The target is acyl carrier protein.

Target sequence: MTQGPEQTITDTIRELITRRGDTPPEITHESKIGPDLDLDSLELAELSAALEDELGSDPYSQGIIPATVGELVAFYA

Starting binder sequence: NNISEEELLETFRKKKREMVSELKRMEAERRRNAGDDEVDEKYQRLKREIQEFMSEFYELLEEAARARRARERR

Predicted complex (target, then binder):
């Protein structure tokens, strides 16, 4: 794979937003996972599971709640 | 009484894996049975169960995060 964790994270978030019928907004490191992306609890569970599958771990399963996409990406640094 | 954080995280991981795996199976079944109301209703019920589970878990996670930040201020 040639993509890093950031691309995996943003691709997964876009898929979740598209699945619910919305157009994904631009996603930046300042994007707030709740207020800006409006991910509900189902979408967060799917994100958590997808990141565990593809990247080997996820912050939610370790009791860490990233506020922004940048914080989520930093978990994998 | 004070064992909840580690058991909560472990319980979350197990239930998350089970529920998301089942959701994926239901999505595949829905694709194979497009227009089947019974399959769609089971899918929607599973989604609601996951949403309720995650809502309860987030409340507990927020409490744990606040406690963790308080310990770091020492």
């Amino acid at each position: 794979m040639t993509q890093g964790p950031e691309q995996t994270i943003t691709d997964t978030i876009r898929e979740l937003i598209t699945r619910r019928g919305d157009t994904p907004p631009e996603i930046t490191h300042e994007s707030k996972i709740g207020p800006d992306l409006d991910l509900d609890s189902l979408e967060l569970a799917e994100l958590s599971a997808a990141l565990e599958d593809e990247l080997g771990s996820d912050p939610y399963s370790q009791g860490i709640i990233p506020a922004t996409v940048g914080e989520l990406v930093a978990f994998y640094a | 009484n004070n064992i909840s954080e580690e058991e909560l995280l472990e319980t979350f991981r197990k239930k998350k894996r089970e529920m998301v795996s089942e959701l994926k199976r239901m999505e595949a079944e829905r694709r194979r049975n497009a227009g089947d109301d019974e399959v769609d209703e089971k899918y929607q019920r599973l989604k609601r169960e996951i949403q309720e589970f995650m809502s309860e878990f987030y409340e507990l996670l927020e409490e744990a995060a606040r406690a963790r930040r308080a310990r770091e201020r020492r």

Every structure here is a computer model, and every effect on binding is predicted from such models rather than measured.

Problem: In the starting binder, the first reference for comparison, L23 rests against target E46 and F57 grazes target Y60. Is L23F+F57D predicted to gain affinity?

Solution: No, predicted affinity falls. The binder cannot be placed reliably on the target, so contacts offer no explanation.

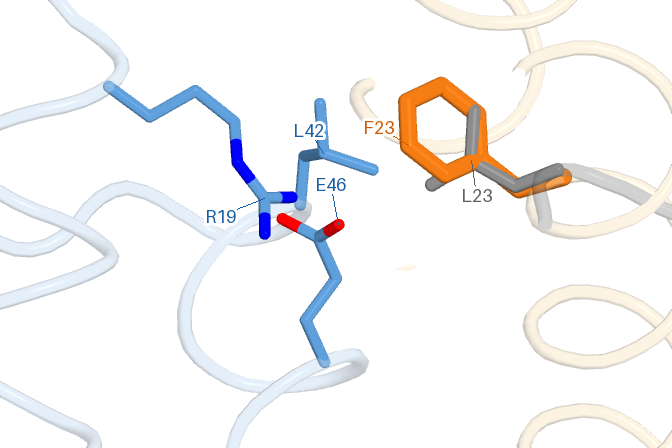
L23F overlaid on the reference pose near target R19, L42 and E46, with the old side chain gray, the new one orange and target residues blue. Here and below, any dashes link polar atoms that lie close in one sampled model; the text counts only contacts that most of the models share.

Problem: Binder K16 hydrogen-bonds to target S48 and S61 and forms salt bridges with E52 and D58. Binder Q51 hydrogen-bonds to target D40 and S41, and binder L61 touches target G63. Does K16V+Q51Y+L61M weaken or strengthen predicted binding?

Solution: It weakens predicted binding, and the pose is uncertain. Valine cannot replace lysine's polar bonds, which may contribute.

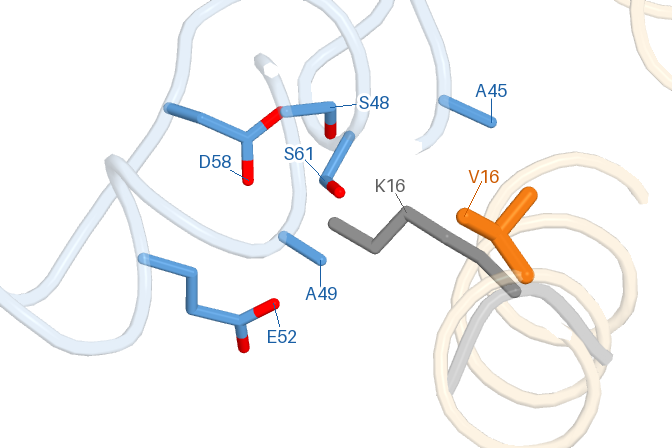
K16V overlaid on the reference pose near target S48, E52, D58 and S61.

Problem: Binder F12 contacts target S61, binder I50 meets target L42, and binder F57 brushes target Y60. How would F12R+I50M+F57L alter engagement with the target?

Solution: It weakens modelled engagement. No dependable arrangement emerges to show which change is responsible.

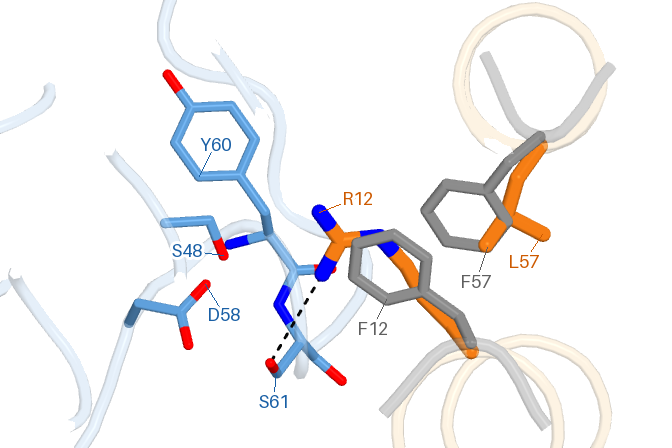
F12R and F57L with target S48, D58, Y60 and S61.

Problem: On the binder's second helix, F57, Y58 and L61 lie beside target Y60, L44 and G63, respectively. What is the binding outcome of F57E+Y58I+L61I?

Solution: A large predicted improvement, and this design becomes the reference. Both isoleucines pack against target Y60 and I65, with I61 also touching target G63, while E57 makes little contact. Binder M54 gains target L44 and Y60, although the first helix loses some contacts. The isoleucines probably fit this hydrophobic patch more snugly, but no change is tested alone.

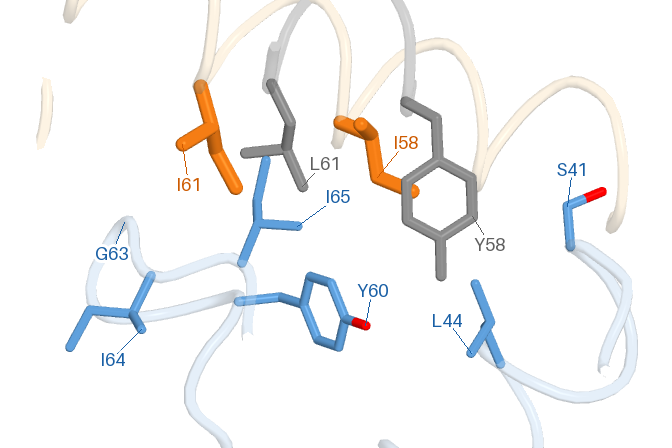
L61I and Y58I with target L44, Y60, G63 and I65.

Problem: Binder I50 touches target L42, and binder I58 sits against target Y60 and I65. Is complex formation favoured or disfavoured by I50L+I58F?

Solution: Strongly disfavoured in the prediction. Both positions keep their partners and F58 adds target S41 and L44, but binder M54 loses target L44 and Y60. The larger ring may crowd out the neighbouring methionine.

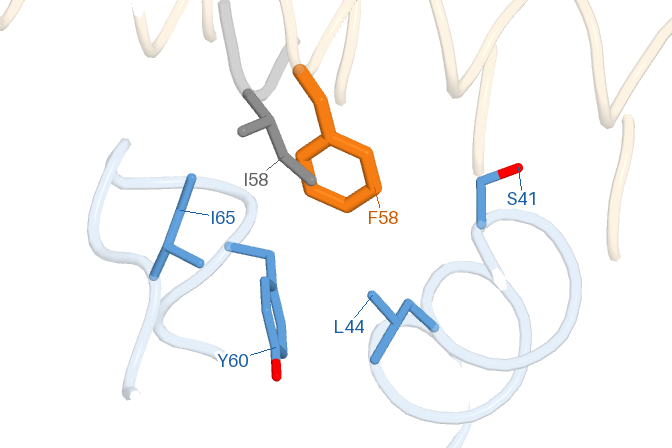
I58F with target S41, L44, Y60 and I65.

Problem: Binder R17 forms salt bridges with target E52 and D53, while binder M54 nestles among target S41, L44, A45 and Y60. Does R17Y+M54E bring a gain in affinity?

Solution: No, computed affinity drops sharply, and the placement is unreliable. Burying glutamate's charge in a largely nonpolar site is a plausible cost.

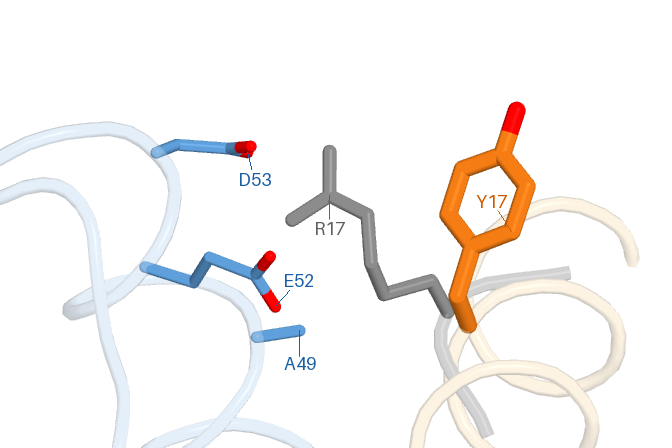
R17Y overlaid on the reference pose near target A49, E52 and D53.

Problem: Binder L9 touches target S61, and binder E57 skims target Y60 and S61. Binder K16 hydrogen-bonds to target S48 and pairs with target D58. Does L9I+K16A+E57M weaken or strengthen binding?

Solution: It greatly weakens predicted binding. The model settles on no trustworthy pose, though losing the lysine's bonds is again a possible cause.

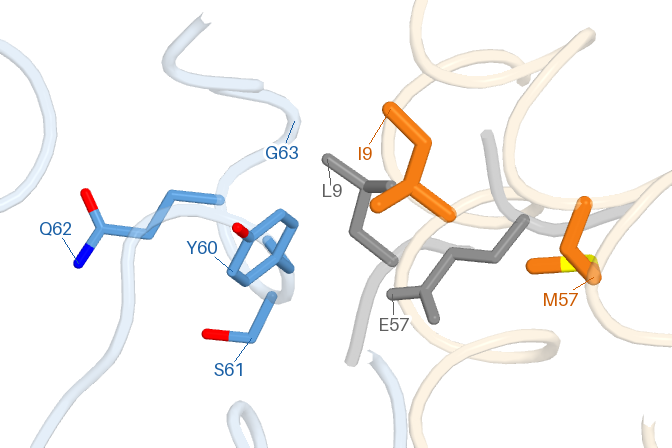
L9I and E57M with target Y60, S61, Q62 and G63.

Problem: Binder R13 and K16 form salt bridges with target E52 and D58, respectively, and binder I50 contacts target L42. How would R13K+K16H+I50V affect engagement?

Solution: Modelled engagement is much weaker, with no clear binding geometry. Histidine, shorter than lysine and mostly uncharged, may serve the acidic site poorly, though the other changes could also matter.

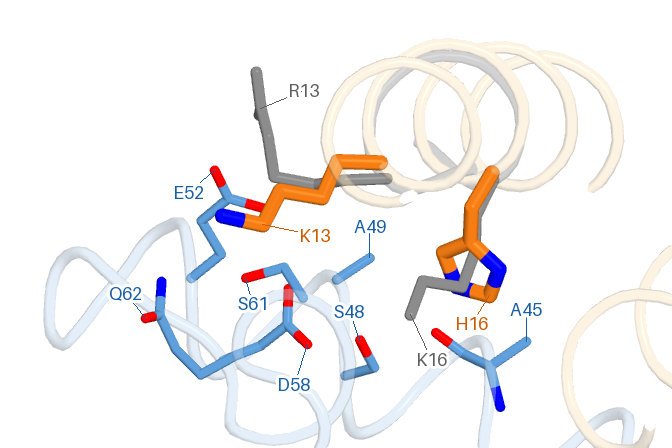
K16H and R13K overlaid on the reference pose near target S48, E52, D58 and S61.

Problem: Binder Q51 hydrogen-bonds to target D40 and S41 and touches L42. Binder I61 lies against target Y60, G63 and I65. What does Q51A+I61V do to binding?

Solution: Predicted binding declines. A51 retains only target L42, while binder S55 gains a hydrogen bond to target S41. V61 loses target Y60, suggesting that valine, one carbon smaller, cannot span the patch.

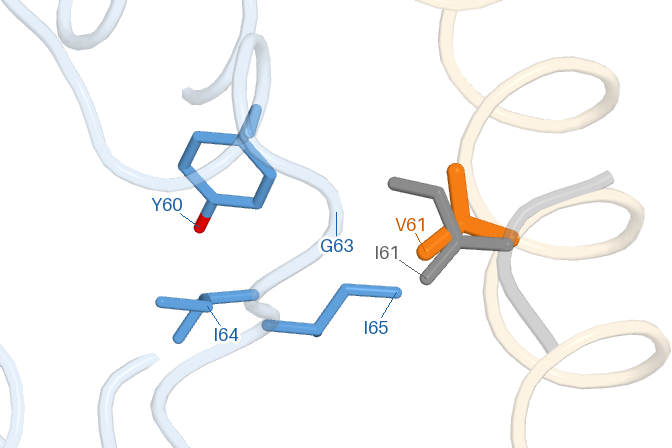
I61V with target Y60, G63, I64 and I65.

Problem: Binder R17 pairs with target E52 and D53, and binder Q51 bonds to target D40 and S41. Could you say whether R17L+Q51S is favourable for binding?

Solution: Yes, it is predicted to be favourable, and this design becomes the reference. L17 packs against target A49 and E52, S51 keeps target L42, and binder S55 again bonds to target S41. Nonpolar packing and that new hydrogen bond may outweigh the lost polar contacts, since exposed salt bridges often contribute little.

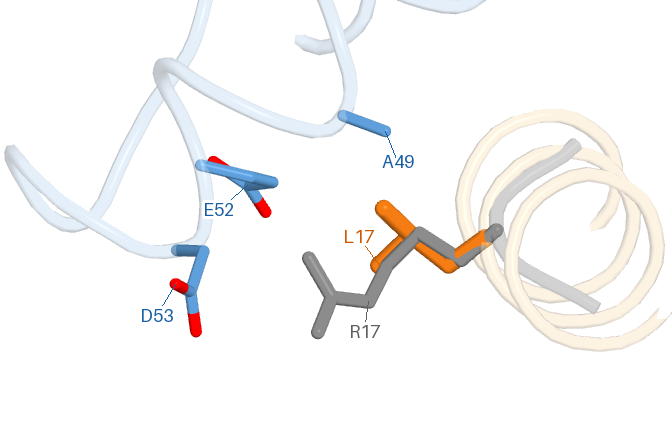
R17L with target A49, E52 and D53.

Problem: Binder L23 only brushes target L42 and E46, while binder I61 contacts target Y60, G63 and I65. Does L23Y+I61L favour or disfavour complex formation?

Solution: The model strongly disfavours it. Y23 rests on target E46 and L61 keeps the same partners, but binder I58 loses target I65. Leucine branches differently from isoleucine and may disturb the adjacent packing, although the tyrosine could share the blame.

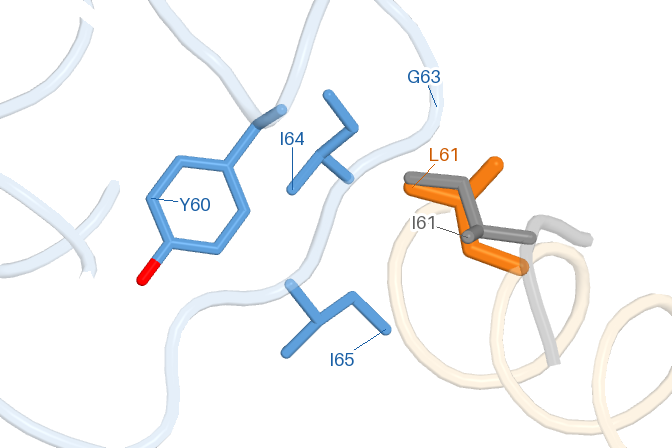
I61L with target Y60, G63, I64 and I65.

Problem: Binder I58 touches target Y60 and I65, and binder E62 also meets target I65. How would I58M+E62Q change engagement?

Solution: Predicted engagement weakens greatly. Both positions keep their contacts and M58 adds target L44, but binder I61 loses target Y60 and I65. The longer methionine may shift the helix off this patch.

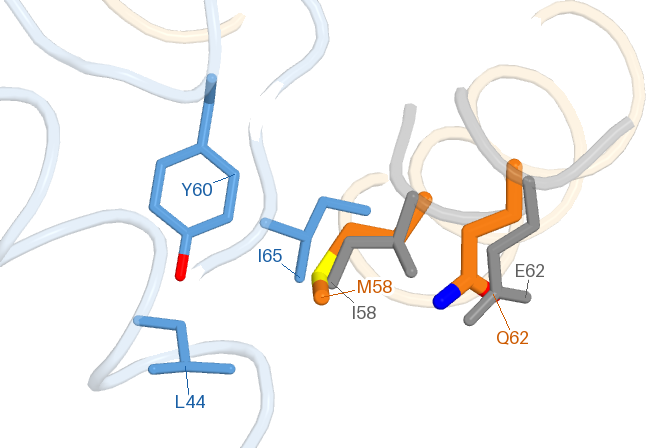
I58M and E62Q with target L44, Y60 and I65.

Problem: Neither E18, in the binder's first helix, nor R74, at its end, has a lasting target contact. What is the binding outcome of E18A+R74Q?

Solution: A predicted improvement, making this design the reference. Neither new residue engages the target, though binder L9 gains target G63. Alanine may stabilise the helix, but the contacts do not clearly explain the gain.

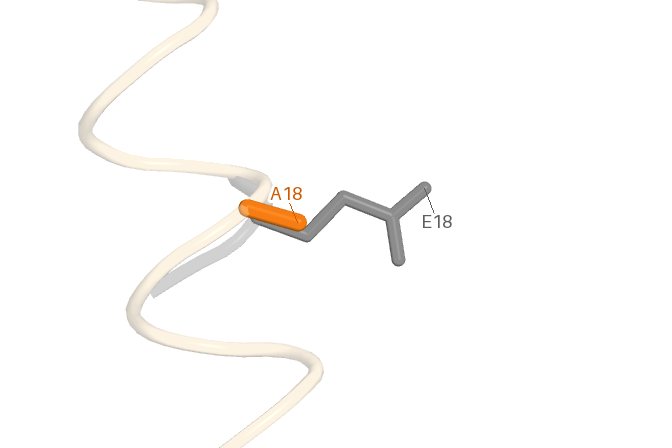
E18A, with no target residue close enough to draw.

Problem: Binder E27 sits near the like charge of target E46, and binder I61 covers target Y60, G63 and I65. Is E27M+I61V an affinity-raising pair?

Solution: No, expected affinity falls steeply, and the pose is unresolved. Any relief of repulsion may be outweighed by shortening the side chain at binder position 61.

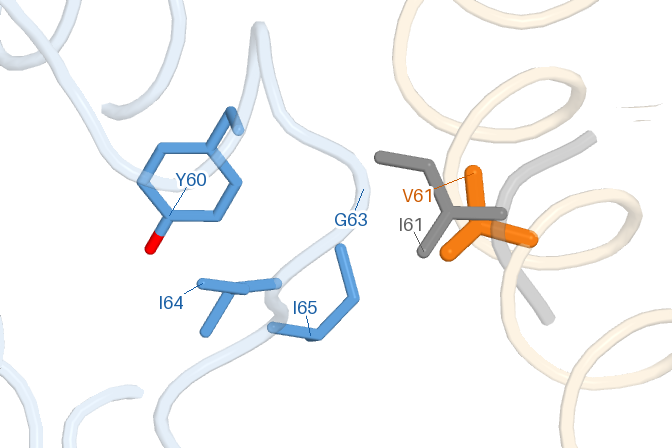
I61V with target Y60, G63, I64 and I65.

Problem: Binder M54 contacts target S41, L44, A45 and Y60, while binder R68 has no steady partner on the target. Does M54F+R68Q weaken or strengthen binding?

Solution: It weakens computed binding considerably. F54 trades target S41 for S48, binder I61 loses target Y60, and binder K16 loses target A45. The way the ring settles in this design may disturb those contacts, but its effect is not isolated.

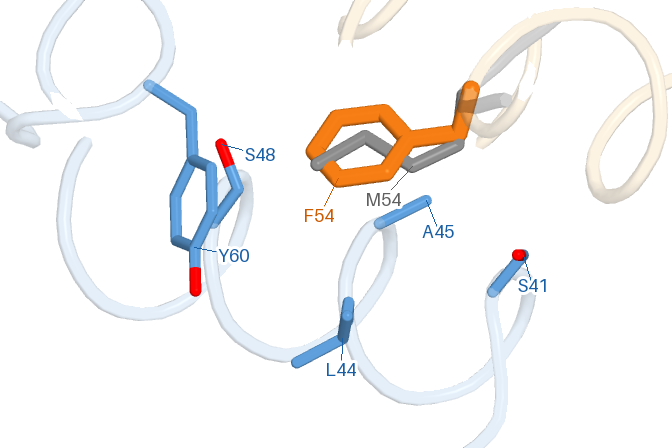
M54F with target S41, L44, A45, S48 and Y60.

Problem: Binder M54 sits among target S41, L44, A45 and Y60, binder S55 hydrogen-bonds to target S41, and binder T11 makes no regular contact. Would you call T11A+M54F+S55D favourable for binding?

Solution: It is about neutral in the prediction, so the reference stays. F54 keeps all of methionine's partners and D55 keeps the hydrogen bond, though binder V20 loses target A45. Phenylalanine thus seems tolerable here, depending on the accompanying changes.

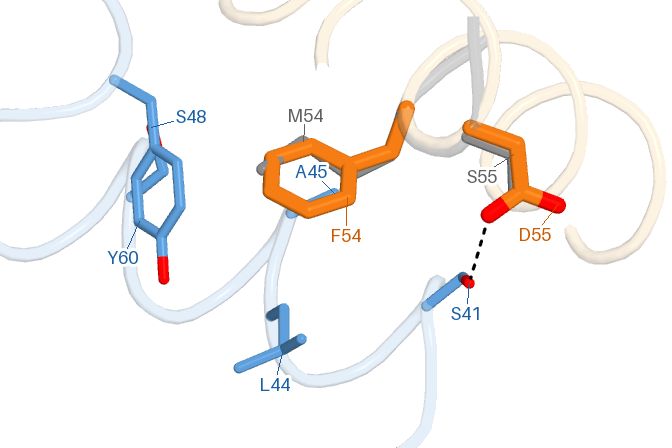
M54F and S55D with target S41, L44, A45, S48 and Y60.

Problem: Binder E27 lies close to target E46, and binder I61 rests on target Y60, G63 and I65. Is complex formation favoured or disfavoured by E27L+I61T?

Solution: Heavily disfavoured by the model, which finds no convincing placement. Threonine branches like isoleucine but is smaller and polar, probably a poor match for this hydrophobic patch. A cost from replacing E27 cannot be excluded.

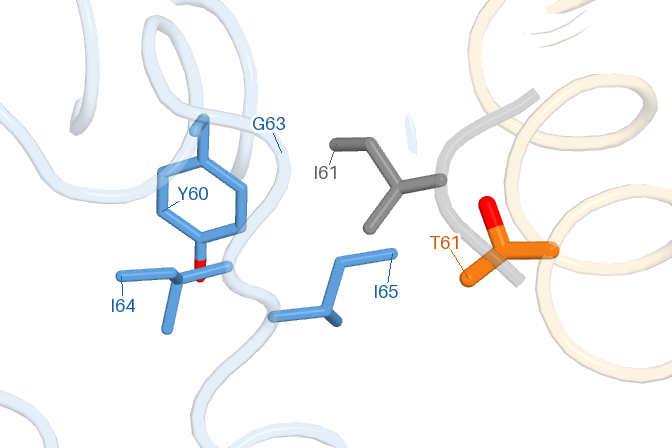
I61T with target Y60, G63, I64 and I65.

Problem: Binder L17 lies against target A49 and E52, and binder I50 against target L42. Does L17K+I50T raise affinity?

Solution: No, it lowers predicted affinity. K17 forms a salt bridge with target D53 but loses A49, T50 still touches target L42, and binder L9 loses target G63. The charge pair apparently fails to repay the loss of two hydrophobic side chains.

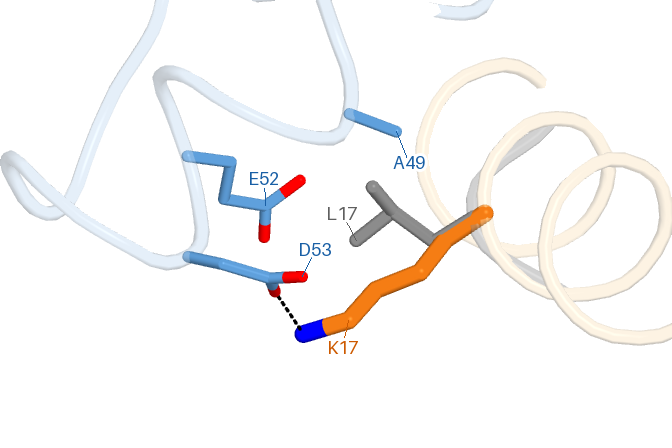
L17K with target A49, E52 and D53.

The best design overall carries R17L+E18A+Q51S+F57E+Y58I+L61I+R74Q. It is predicted to bind far better than the starting binder, and its interface is modelled with confidence.

Final sequence: NNISEEELLETFRKKKLAMVSELKRMEAERRRNAGDDEVDEKYQRLKREISEFMSEEIELIEEAARARRARERQ

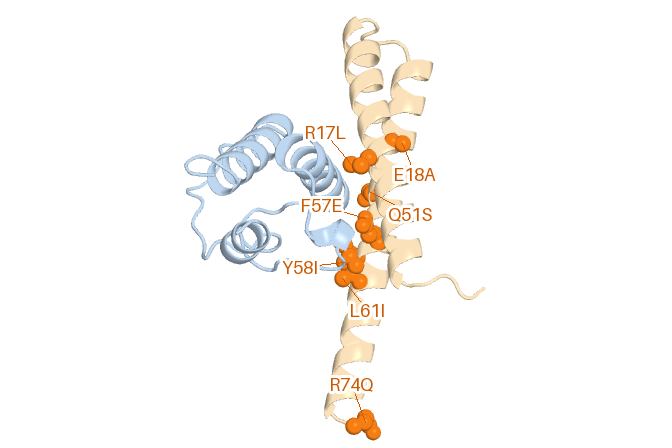
The whole final complex, with the target pale blue, the binder pale orange and side chains that differ from the start as orange spheres.

The predictions favour a hydrophobic face on the binder's second helix: isoleucines at 58 and 61 against target Y60 and I65, methionine at 54 against target L44, A45 and Y60, and isoleucine at 50 on target L42. A small residue at binder position 51 goes with a hydrogen bond from binder S55 to target S41. On the first helix, they favour keeping R13 beside target E52 and K16 beside target S48, with nonpolar L17 and V20 over target A49.

Designs fare worse when they replace binder K16 or I50, put a charge at 54, enlarge I58, or swap I61 for valine, leucine or threonine. Removing the like charge at binder E27 does not rescue designs with a smaller residue at 61. Because the changes always come in groups, these preferences for individual positions remain inferences.